Engineer: The target is the cell division protein SepF from Spiroplasma, or possibly one domain of it: MAAWWKIPKVSEKTETEALTTSNNPFISNKISSTFEEFSPKNYEDVEAIANALVLQKLVKLNLQNTVISDRRRIIDFLCGIAYVLNFDVKKNDIDVYEFKPNK

The starting design is a minibinder of 86 residues: SSADEKIDKVLKKFPKGLQKNYKIFLKAAMEAAGGSEDYEELAKIIEDEEKMDEILKKAGAPEEMRKEYKIHKNFLKVLAKKVFGS

The two are predicted to dock like this:
Amino acid sequence: MAAWWKIPKVSEKTETEALTTSNNPFISNKISSTFEEFSPKNYEDVEAIANALVLQKLVKLNLQNTVISDRRRIIDFLCGIAYVLNFDVKKNDIDVYEFKPNK
Amino acid sequence: SSADEKIDKVLKKFPKGLQKNYKIFLKAAMEAAGGSEDYEELAKIIEDEEKMDEILKKAGAPEEMRKEYKIHKNFLKVLAKKVFGS
């Protein structure tokens, strides 16, 4: 499977940096370094994962137990969300992905 | 319309199938709000599953697409703010 989810963040080079407050001592530190892991069975299990991305959490997605027909739908959906919310998406293995908020 | 342009700009990086679905969902919320582009009003409409389901039915959305709206509801509120909140 191709690495098609390296989302080209056309705006992240210029716009995201202007709004970043990375030096805030209460927000930027060690609390967000632990991934929440999800292993959905089908597309209906995706709501909790989407909510985690909305909350800017680190997400590790394992689709290896997911119904095969739903895997493309899930990753398409979550990568679209990641694009809008300025996440980096990394494919670690076949059907294993990490979502990290950009800072 | 200018709303179409705003929506398309934000969704341009999405896979085409998702672009179509999100555009349908956002336009359904706008229709329920009388054409409003006020993202706070749209977010309230997006939260109203009964209104959204009725409008999506009228637009010809199958039941599976209407179930997807419910799964996407919290993200759609953020998306409305991203599209119309400038």
């Amino acid at each position: 499977m191709a690495a098609w989810w390296k989302i080209p963040k056309v705006s992240e080079k210029t716009e995201t940096e202007a709004l970043t407050t990375s030096n805030n001592p209460f927000i930027s530190n060690k609390i967000s370094s632990t991934f929440e892991e999800f292993s959905p069975k089908n597309y209906e299990d995706v709501e909790a994962i989407a909510n985690a991305l909305v909350l800017q959490k680190l997400v590790k997605l394992n689709l290896q137990n997911t119904v095969i027909s739903d895997r493309r739908r899930i990753i398409d959906f979550l990568c679209g969300i990641a694009y809008v919310l300025n996440f980096d998406v990394k494919k670690n293995d076949i059907d294993v992905y990490e979502f990290k908020p950009n800072k | 319309s200018s709303a179409d342009e705003k929506i398309d700009k934000v969704l341009k990086k999405f896979p085409k199938g998702l672009q179509k679905n999100y555009k349908i969902f956002l336009k359904a919320a706008m229709e329920a709000a009388g054409g409003s582009e006020d993202y706070e009003e749209l977010a309230k409409i997006i939260e109203d599953e009964e209104k959204m389901d009725e409008i999506l039915k009228k637009a010809g959305a199958p039941e599976e697409m209407r179930k997807e709206y419910k799964i996407h509801k919290n993200f759609l509120k953020v998306l409305a703010k991203k599209v119309f909140g400038s």

How does it sit on the target?

Analyst: All structures and outcomes here are computed predictions, and none is confirmed by experiment. The binder's helix 5 lies across a helical face of SepF. At one end, binder E68, I71 and H72 meet target Y43, and binder N74 hydrogen-bonds to target N51. Further along, binder F75, V78, L79 and K82 cover a nonpolar patch formed by target V54, I81 and V84. From a loop, binder F14 rests against target G80, Y83 and V84, while L18 and Y22 in helix 2 reach target F77.

Engineer: What does F14M do in that binder loop?

Analyst: Predicted binding is greatly improved, and this candidate becomes the current lead. Methionine keeps the ring's contacts with target G80 and V84 but leaves Y83. Elsewhere, binder K70 reaches target E47 and binder F75 reaches target V54, while binder H72 loses a hydrogen bond to target Y43. A flexible side chain may let helix 5 settle differently.

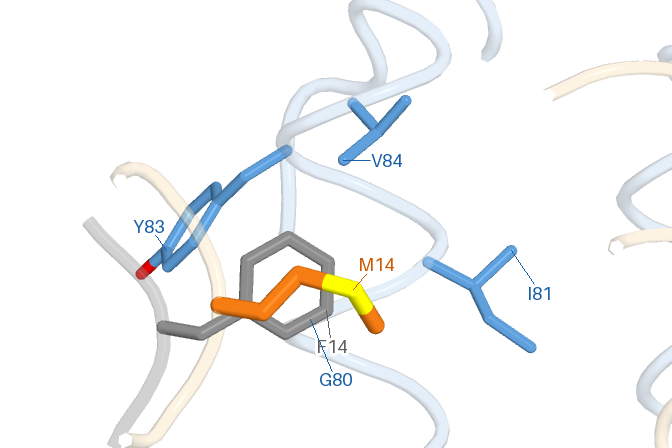
Binder F14M, with the old side chain in gray, the new one in orange, and target G80, I81, Y83 and V84 in blue. Dashes in these pictures mark polar contacts in a single prediction; the description keeps to bonds found in a majority of the models.

Engineer: How about N21E in helix 2 together with K70R in helix 5?

Analyst: The pair improves predicted binding, and both mutations carry forward. Binder position 21 has no stable contact with the target before or after. R70 lies against target E47 as the lysine does, but adds a salt bridge. Binder M14 also gains target I81, and binder V78 gains target L85. The salt bridge is a plausible cause, though neither mutation is tested alone.

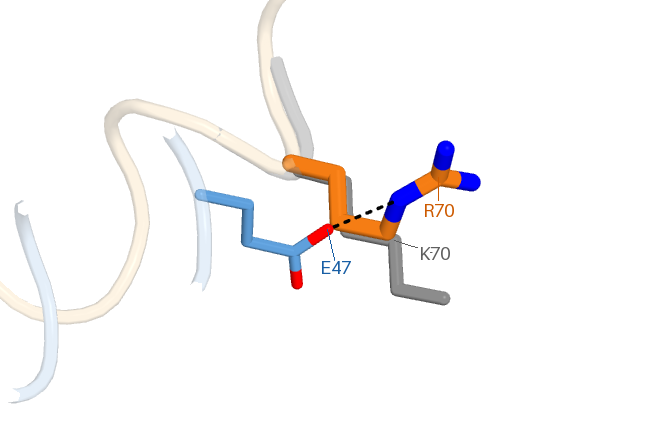
Binder K70R beside target E47.

Engineer: What if that position turns acidic, with R70E?

Analyst: Predicted binding is reduced, so R70 stays. The salt bridge gives way to a negative charge near target E47, and the two carboxylates probably repel. Binder M14 also loses touch with target I81.

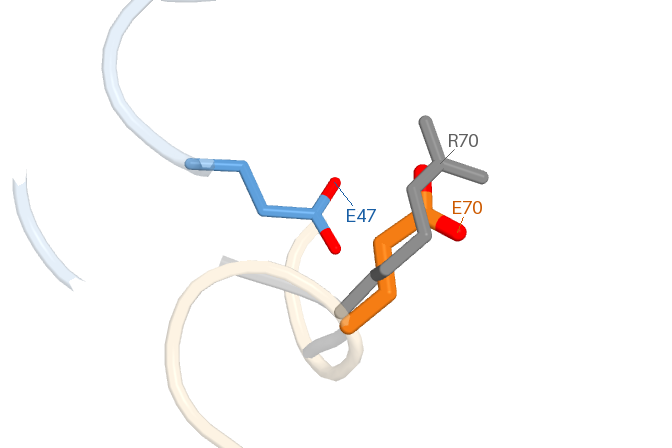
Binder R70E beside target E47.

Engineer: Further along helix 5, what comes of L79Y?

Analyst: It sharply reduces predicted binding. Binder L79 only grazes target V84, and tyrosine finds no lasting partner. The contacts of binder M14 with target I81 and binder V78 with target L85 disappear too. The larger ring may disturb the packing around it, since so faint a direct contact hardly explains the drop.

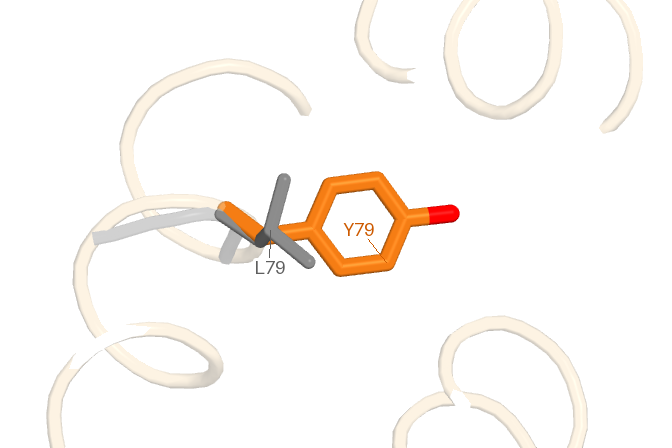
Binder L79Y, with the old binder laid onto the new pose and no target residue near enough to draw.

Engineer: And F75W, in the same helix?

Analyst: Predicted binding is greatly reduced. In the current lead, binder F75 sits among target V54, I81, V84 and L85. Tryptophan keeps these and adds target F77, but binder M14 loses target I81 and binder I71 loses target V46. Despite some gains elsewhere, the bulkier ring may be nudging its neighbors out of place.

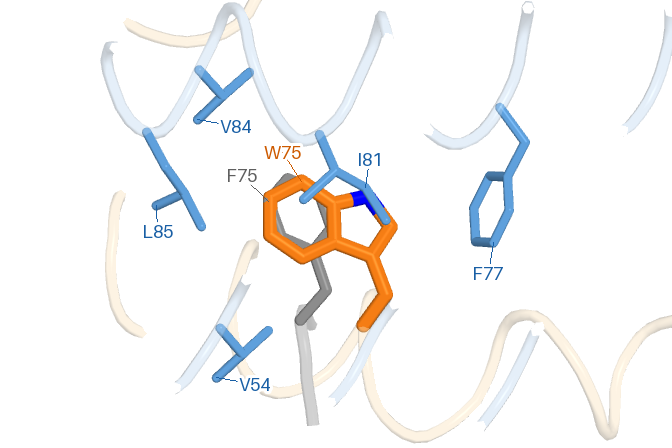
Binder F75W among target V54, F77, I81, V84 and L85.

Engineer: How does a candidate with F75Y and K82R fare?

Analyst: Its predicted binding is much reduced. Tyrosine meets the same target residues as phenylalanine, while binder R82 trades lysine's packing against target V84 for a hydrogen bond to that residue's backbone. The binder moves, and its M14 and V78 lose target I81 and L85, respectively. A hydroxyl may be costly in this nonpolar patch, but the arginine could share the blame.

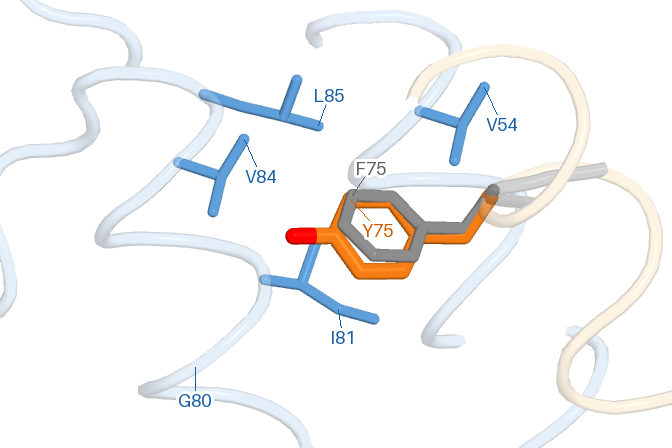
Binder F75Y with target V54, G80, I81, V84 and L85, the old binder superimposed on the new pose.

Engineer: What about P15D in the loop, with L18M in helix 2?

Analyst: Together they reduce predicted binding. Binder P15 rests on target G80 in the current lead, whereas aspartate merely brushes target W4. Binder M18 keeps leucine's contact with target F77 and adds G80 as the binder repositions. Losing proline's rigidity might loosen the loop, although the two effects cannot be separated.

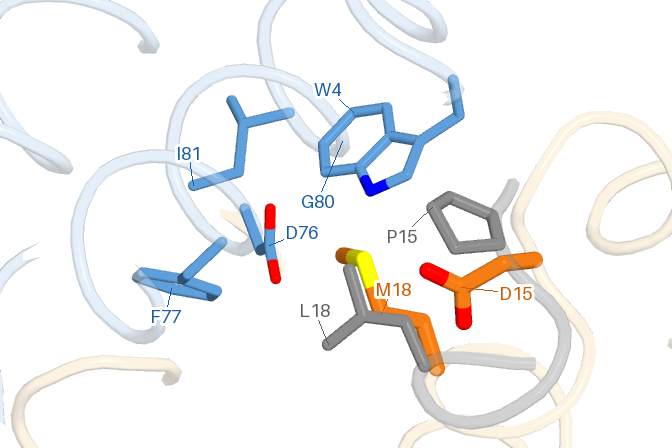
Binder P15D and L18M with target W4, D76, F77, G80 and I81.

Engineer: Back in helix 5, what does F75L give?

Analyst: A large reduction in predicted binding. Leucine still touches target V54, I81 and L85 but not V84, which binder L79 picks up in an altered pose. Binder M14 loses target I81, and binder I71 loses target V46. Taken with the tryptophan and tyrosine candidates, this suggests that the patch suits phenylalanine's size and shape as well as its nonpolar character.

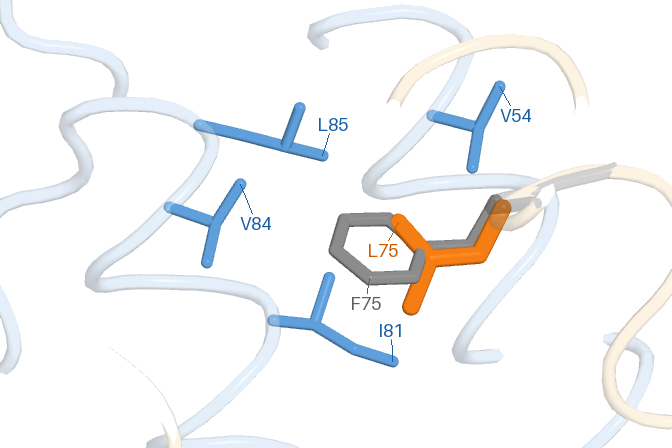
Binder F75L among target V54, I81, V84 and L85.

Engineer: And if F75L comes with L18I?

Analyst: Predicted binding is again far reduced from the current lead. There, binder L18 touches target F77 and binder F75 covers the nonpolar patch. This candidate cannot be placed reliably, so its contacts are unknown. F75L is damaging by itself, which leaves the role of L18I unclear.

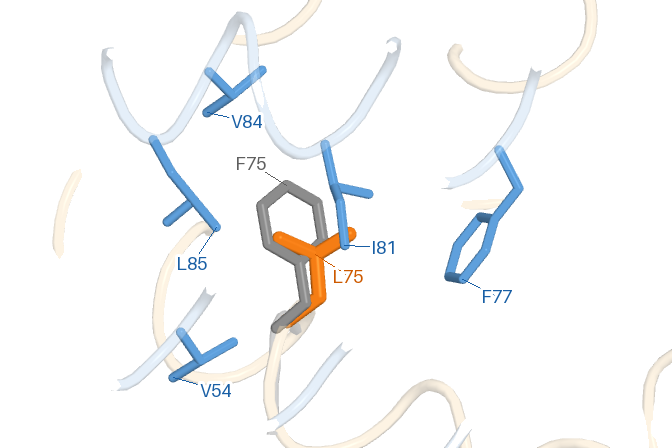
Binder F75L laid onto the earlier design's pose, with target V54, F77, I81, V84 and L85.

Engineer: What happens with N74D in helix 5?

Analyst: This mutation reduces predicted binding. Binder N74 lies against target N51 and hydrogen-bonds to it, while aspartate only skims target N51 and V54, and the binder slips. Aspartate has a similar shape, but it is charged and lacks the amide's hydrogen bond donor, either of which could matter.

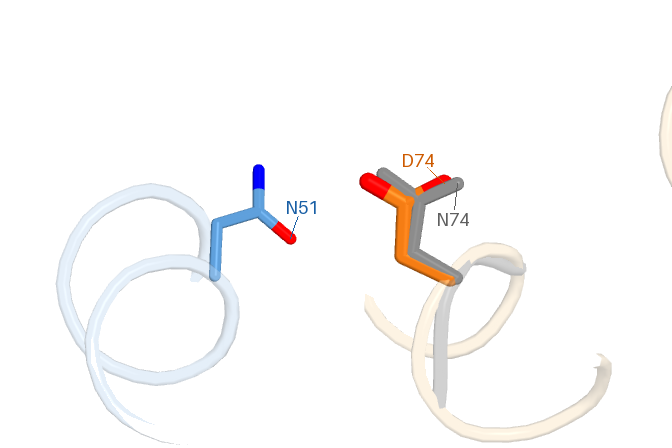
Binder N74D near target N51, the old binder superimposed on the new pose.

Engineer: What about M14F, which restores the starting loop residue?

Analyst: Predicted binding is improved, making this the current lead, with E21 and R70 retained. Methionine touches target I81 and V84, whereas the ring now lies over target F77, G80 and I81. Binder V10, K12 and P15 gain target V84, Y83 and D76, respectively. Since the opposite mutation helps the starting design, the preference may depend on the changes at binder positions 21 and 70. The ring does sit differently now, but the contacts do not show why.

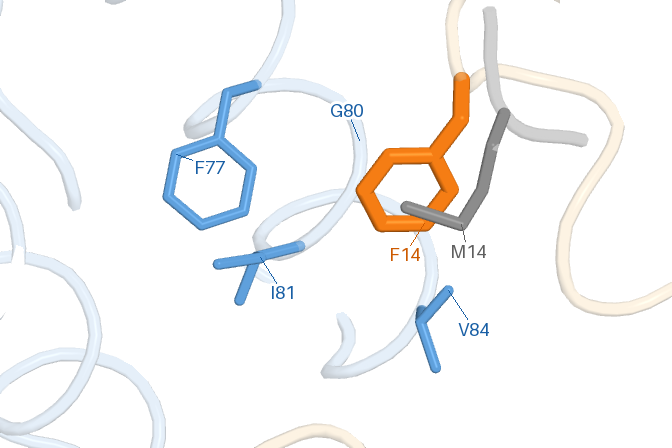
Binder M14F with target F77, G80, I81 and V84, the old binder laid onto the new pose.

Engineer: How does E68K in helix 5 compare?

Analyst: Predicted binding is severely reduced. Binder E68 leans on target Y43 and forms a salt bridge with target R73. With lysine, no trustworthy arrangement of the complex emerges. A likely reason is that a positive charge would face the target's arginine.

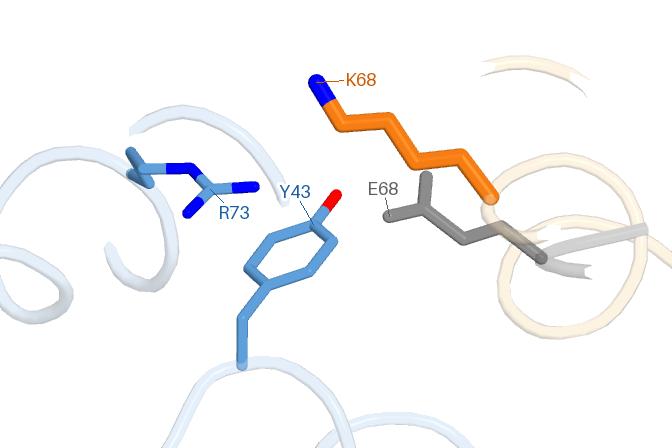
Binder E68K with target Y43 and R73.

Engineer: What do F14L and E68D do together?

Analyst: They leave predicted binding reduced. Binder D68 keeps the salt bridge with target R73 but no longer reaches Y43. Binder L14 touches target G80 and V84, giving up F77 and I81, and the contacts newly made by binder V10, K12 and P15 vanish. Both side chains are smaller, and lost packing at either site could be responsible.

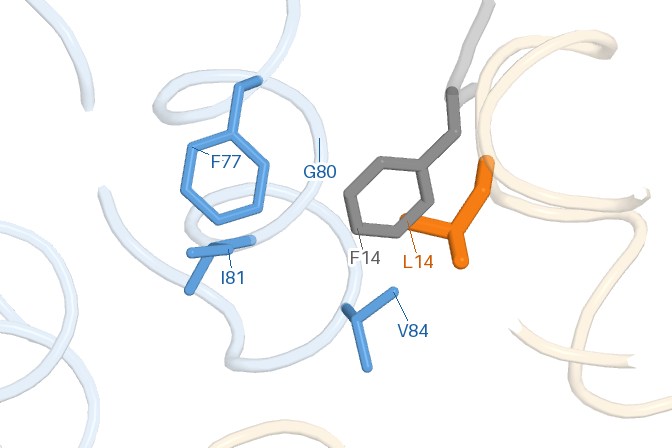
Binder F14L with target F77, G80, I81 and V84.

Engineer: And L18I in helix 2 with H72Q in helix 5?

Analyst: For this candidate, predicted binding is strongly reduced. Binder residue 18 leaves target F77 for W4. Binder Q72 keeps histidine's contact with target F77 and adds a hydrogen bond to Y43. The pose changes, and binder V10, K12 and F14 lose target V84, Y83 and I81, respectively. New hydrogen bonding apparently does not offset the disturbed packing, whichever mutation causes it.

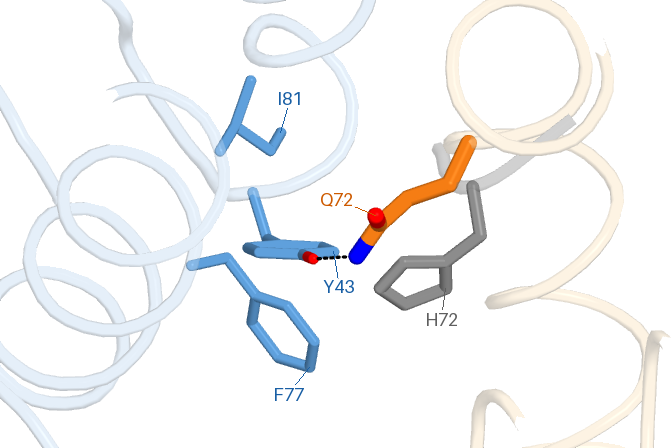
Binder H72Q with target Y43, F77 and I81, the old binder superimposed on the new pose.

Engineer: What is the effect of I71E in helix 5?

Analyst: It greatly reduces predicted binding. Binder I71 nestles among target Y43, V46, E47 and F77, and the glutamate candidate has no dependable placement. A carboxylate there would probably be partly buried among nonpolar groups, with the target's acidic E47 alongside.

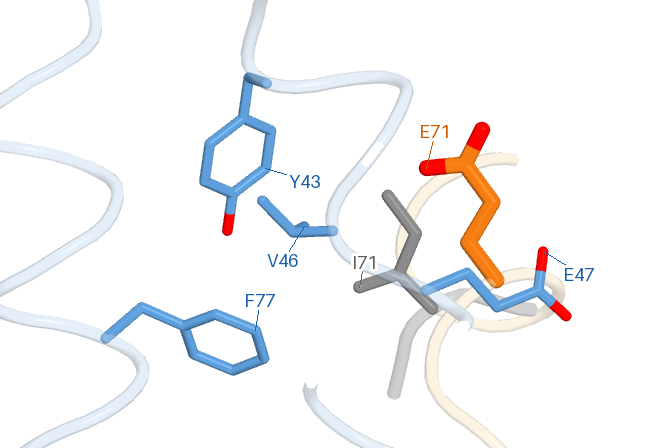
Binder I71E laid onto the earlier design's pose, with target Y43, V46, E47 and F77.

Engineer: How about I71V paired with H72R?

Analyst: Predicted binding is heavily reduced here too. The pose is too uncertain to say what replaces the packing of binder I71, or that of binder H72 against target F77. Valine may underfill the isoleucine's site, and arginine may be too long or too charged for the histidine's, but neither effect is isolated.

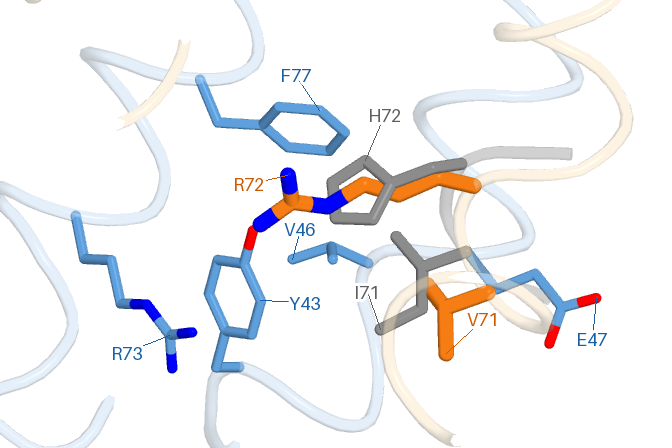
Binder I71V and H72R laid onto the earlier design's pose, with target Y43, V46, E47, R73 and F77.

Engineer: What does R70E do now that the binder has F14?

Analyst: This time predicted binding is reduced by a wide margin. Like charges again replace the salt bridge with target E47, and now the binder also shifts. The same direction of effect in both backgrounds supports the inference that charge matters here.

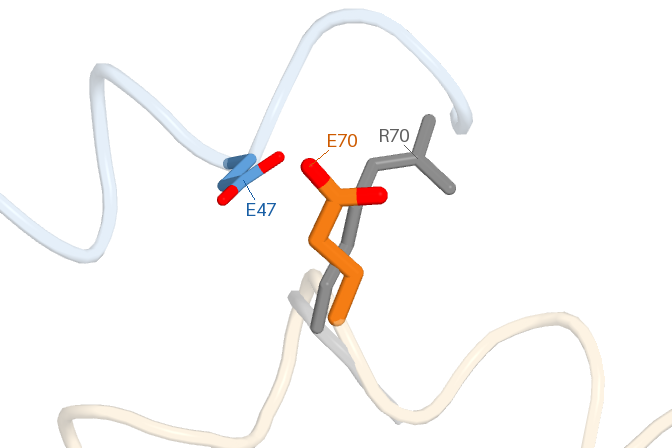
Binder R70E next to target E47.

Engineer: What about K12R in helix 1 with E68R in helix 5?

Analyst: The combination greatly reduces predicted binding. Binder R12 hydrogen-bonds to target Y83, where lysine simply rests against it. Binder R68 loses glutamate's packing with target Y43 and its salt bridge, putting a positive charge near target R73. Repulsion would fit the E68K result, though a contribution from K12R remains possible.

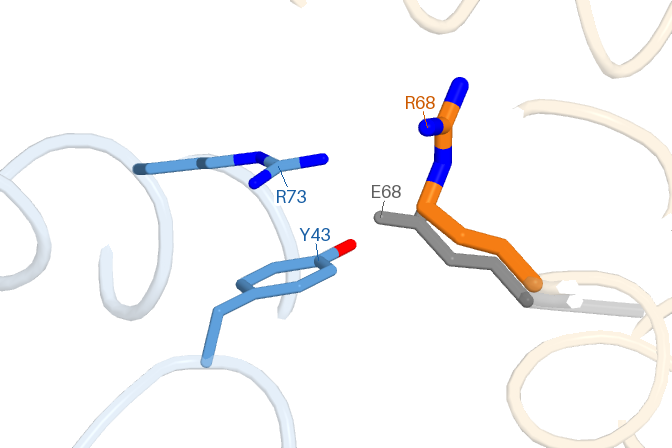
Binder E68R with target Y43 and R73.

Engineer: And F14G in the loop?

Analyst: Predicted binding is steeply reduced. The ring's contacts with target F77, G80 and I81 go, and glycine just grazes Y83. The binder resettles with some new contacts, but its V10, K12 and R70 lose their packing against target V84, Y83 and E47, respectively. Glycine probably leaves a gap and makes the loop more mobile.

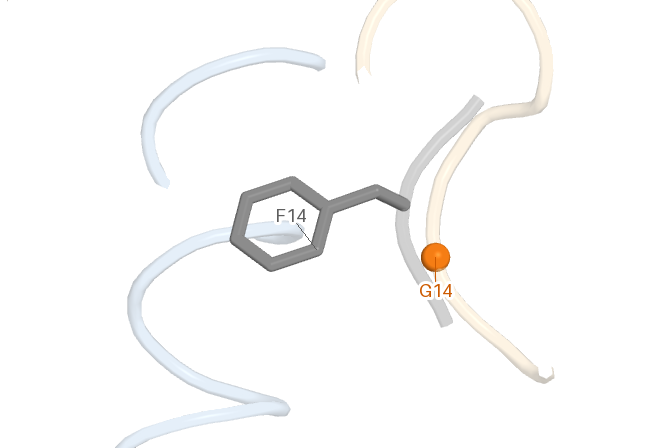
Binder F14G, with the old binder laid onto the new pose and no target residue close enough to show.

Engineer: Which design is best overall?

Analyst: It is the candidate produced by M14F: SSADEKIDKVLKKFPKGLQKEYKIFLKAAMEAAGGSEDYEELAKIIEDEEKMDEILKKAGAPEEMRKEYRIHKNFLKVLAKKVFGS

With position 14 restored, it differs from the start only by N21E and K70R. Its predicted binding is nevertheless greatly improved over the start, and its interface is modelled with confidence.

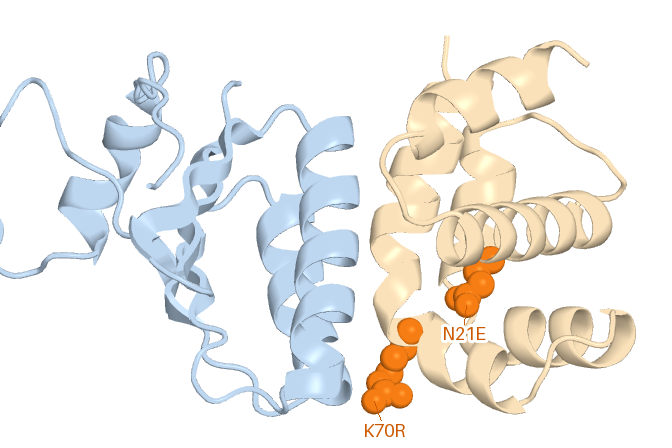
The final complex, with the target in pale blue, the binder in pale orange, and the side chains changed by N21E and K70R as orange spheres.

Engineer: So what does this target want from a binder?

Analyst: The predictions favor a closely fitted nonpolar center with matched charges beside it. Binder position 75 does best with phenylalanine against target I81 and V84, and position 71 with isoleucine among target Y43, V46, E47 and F77. Binder position 14 calls for a large nonpolar side chain over target G80, whose lack of a side chain leaves room. Methionine is preferred there in the starting background and phenylalanine in the final one. Binder L18 and H72 flank target F77, and binder P15 meets target D76. These seem worth keeping, though the evidence comes only from paired mutations.

Among the polar positions, the predictions favor glutamate at binder 68 facing target R73, arginine at binder 70 facing target E47, and asparagine at binder 74 bonding to target N51. They disfavor a positive charge at binder 68, an acid at 70, 71 or 74, a larger or smaller side chain at 75, tyrosine at 79 and glycine at 14.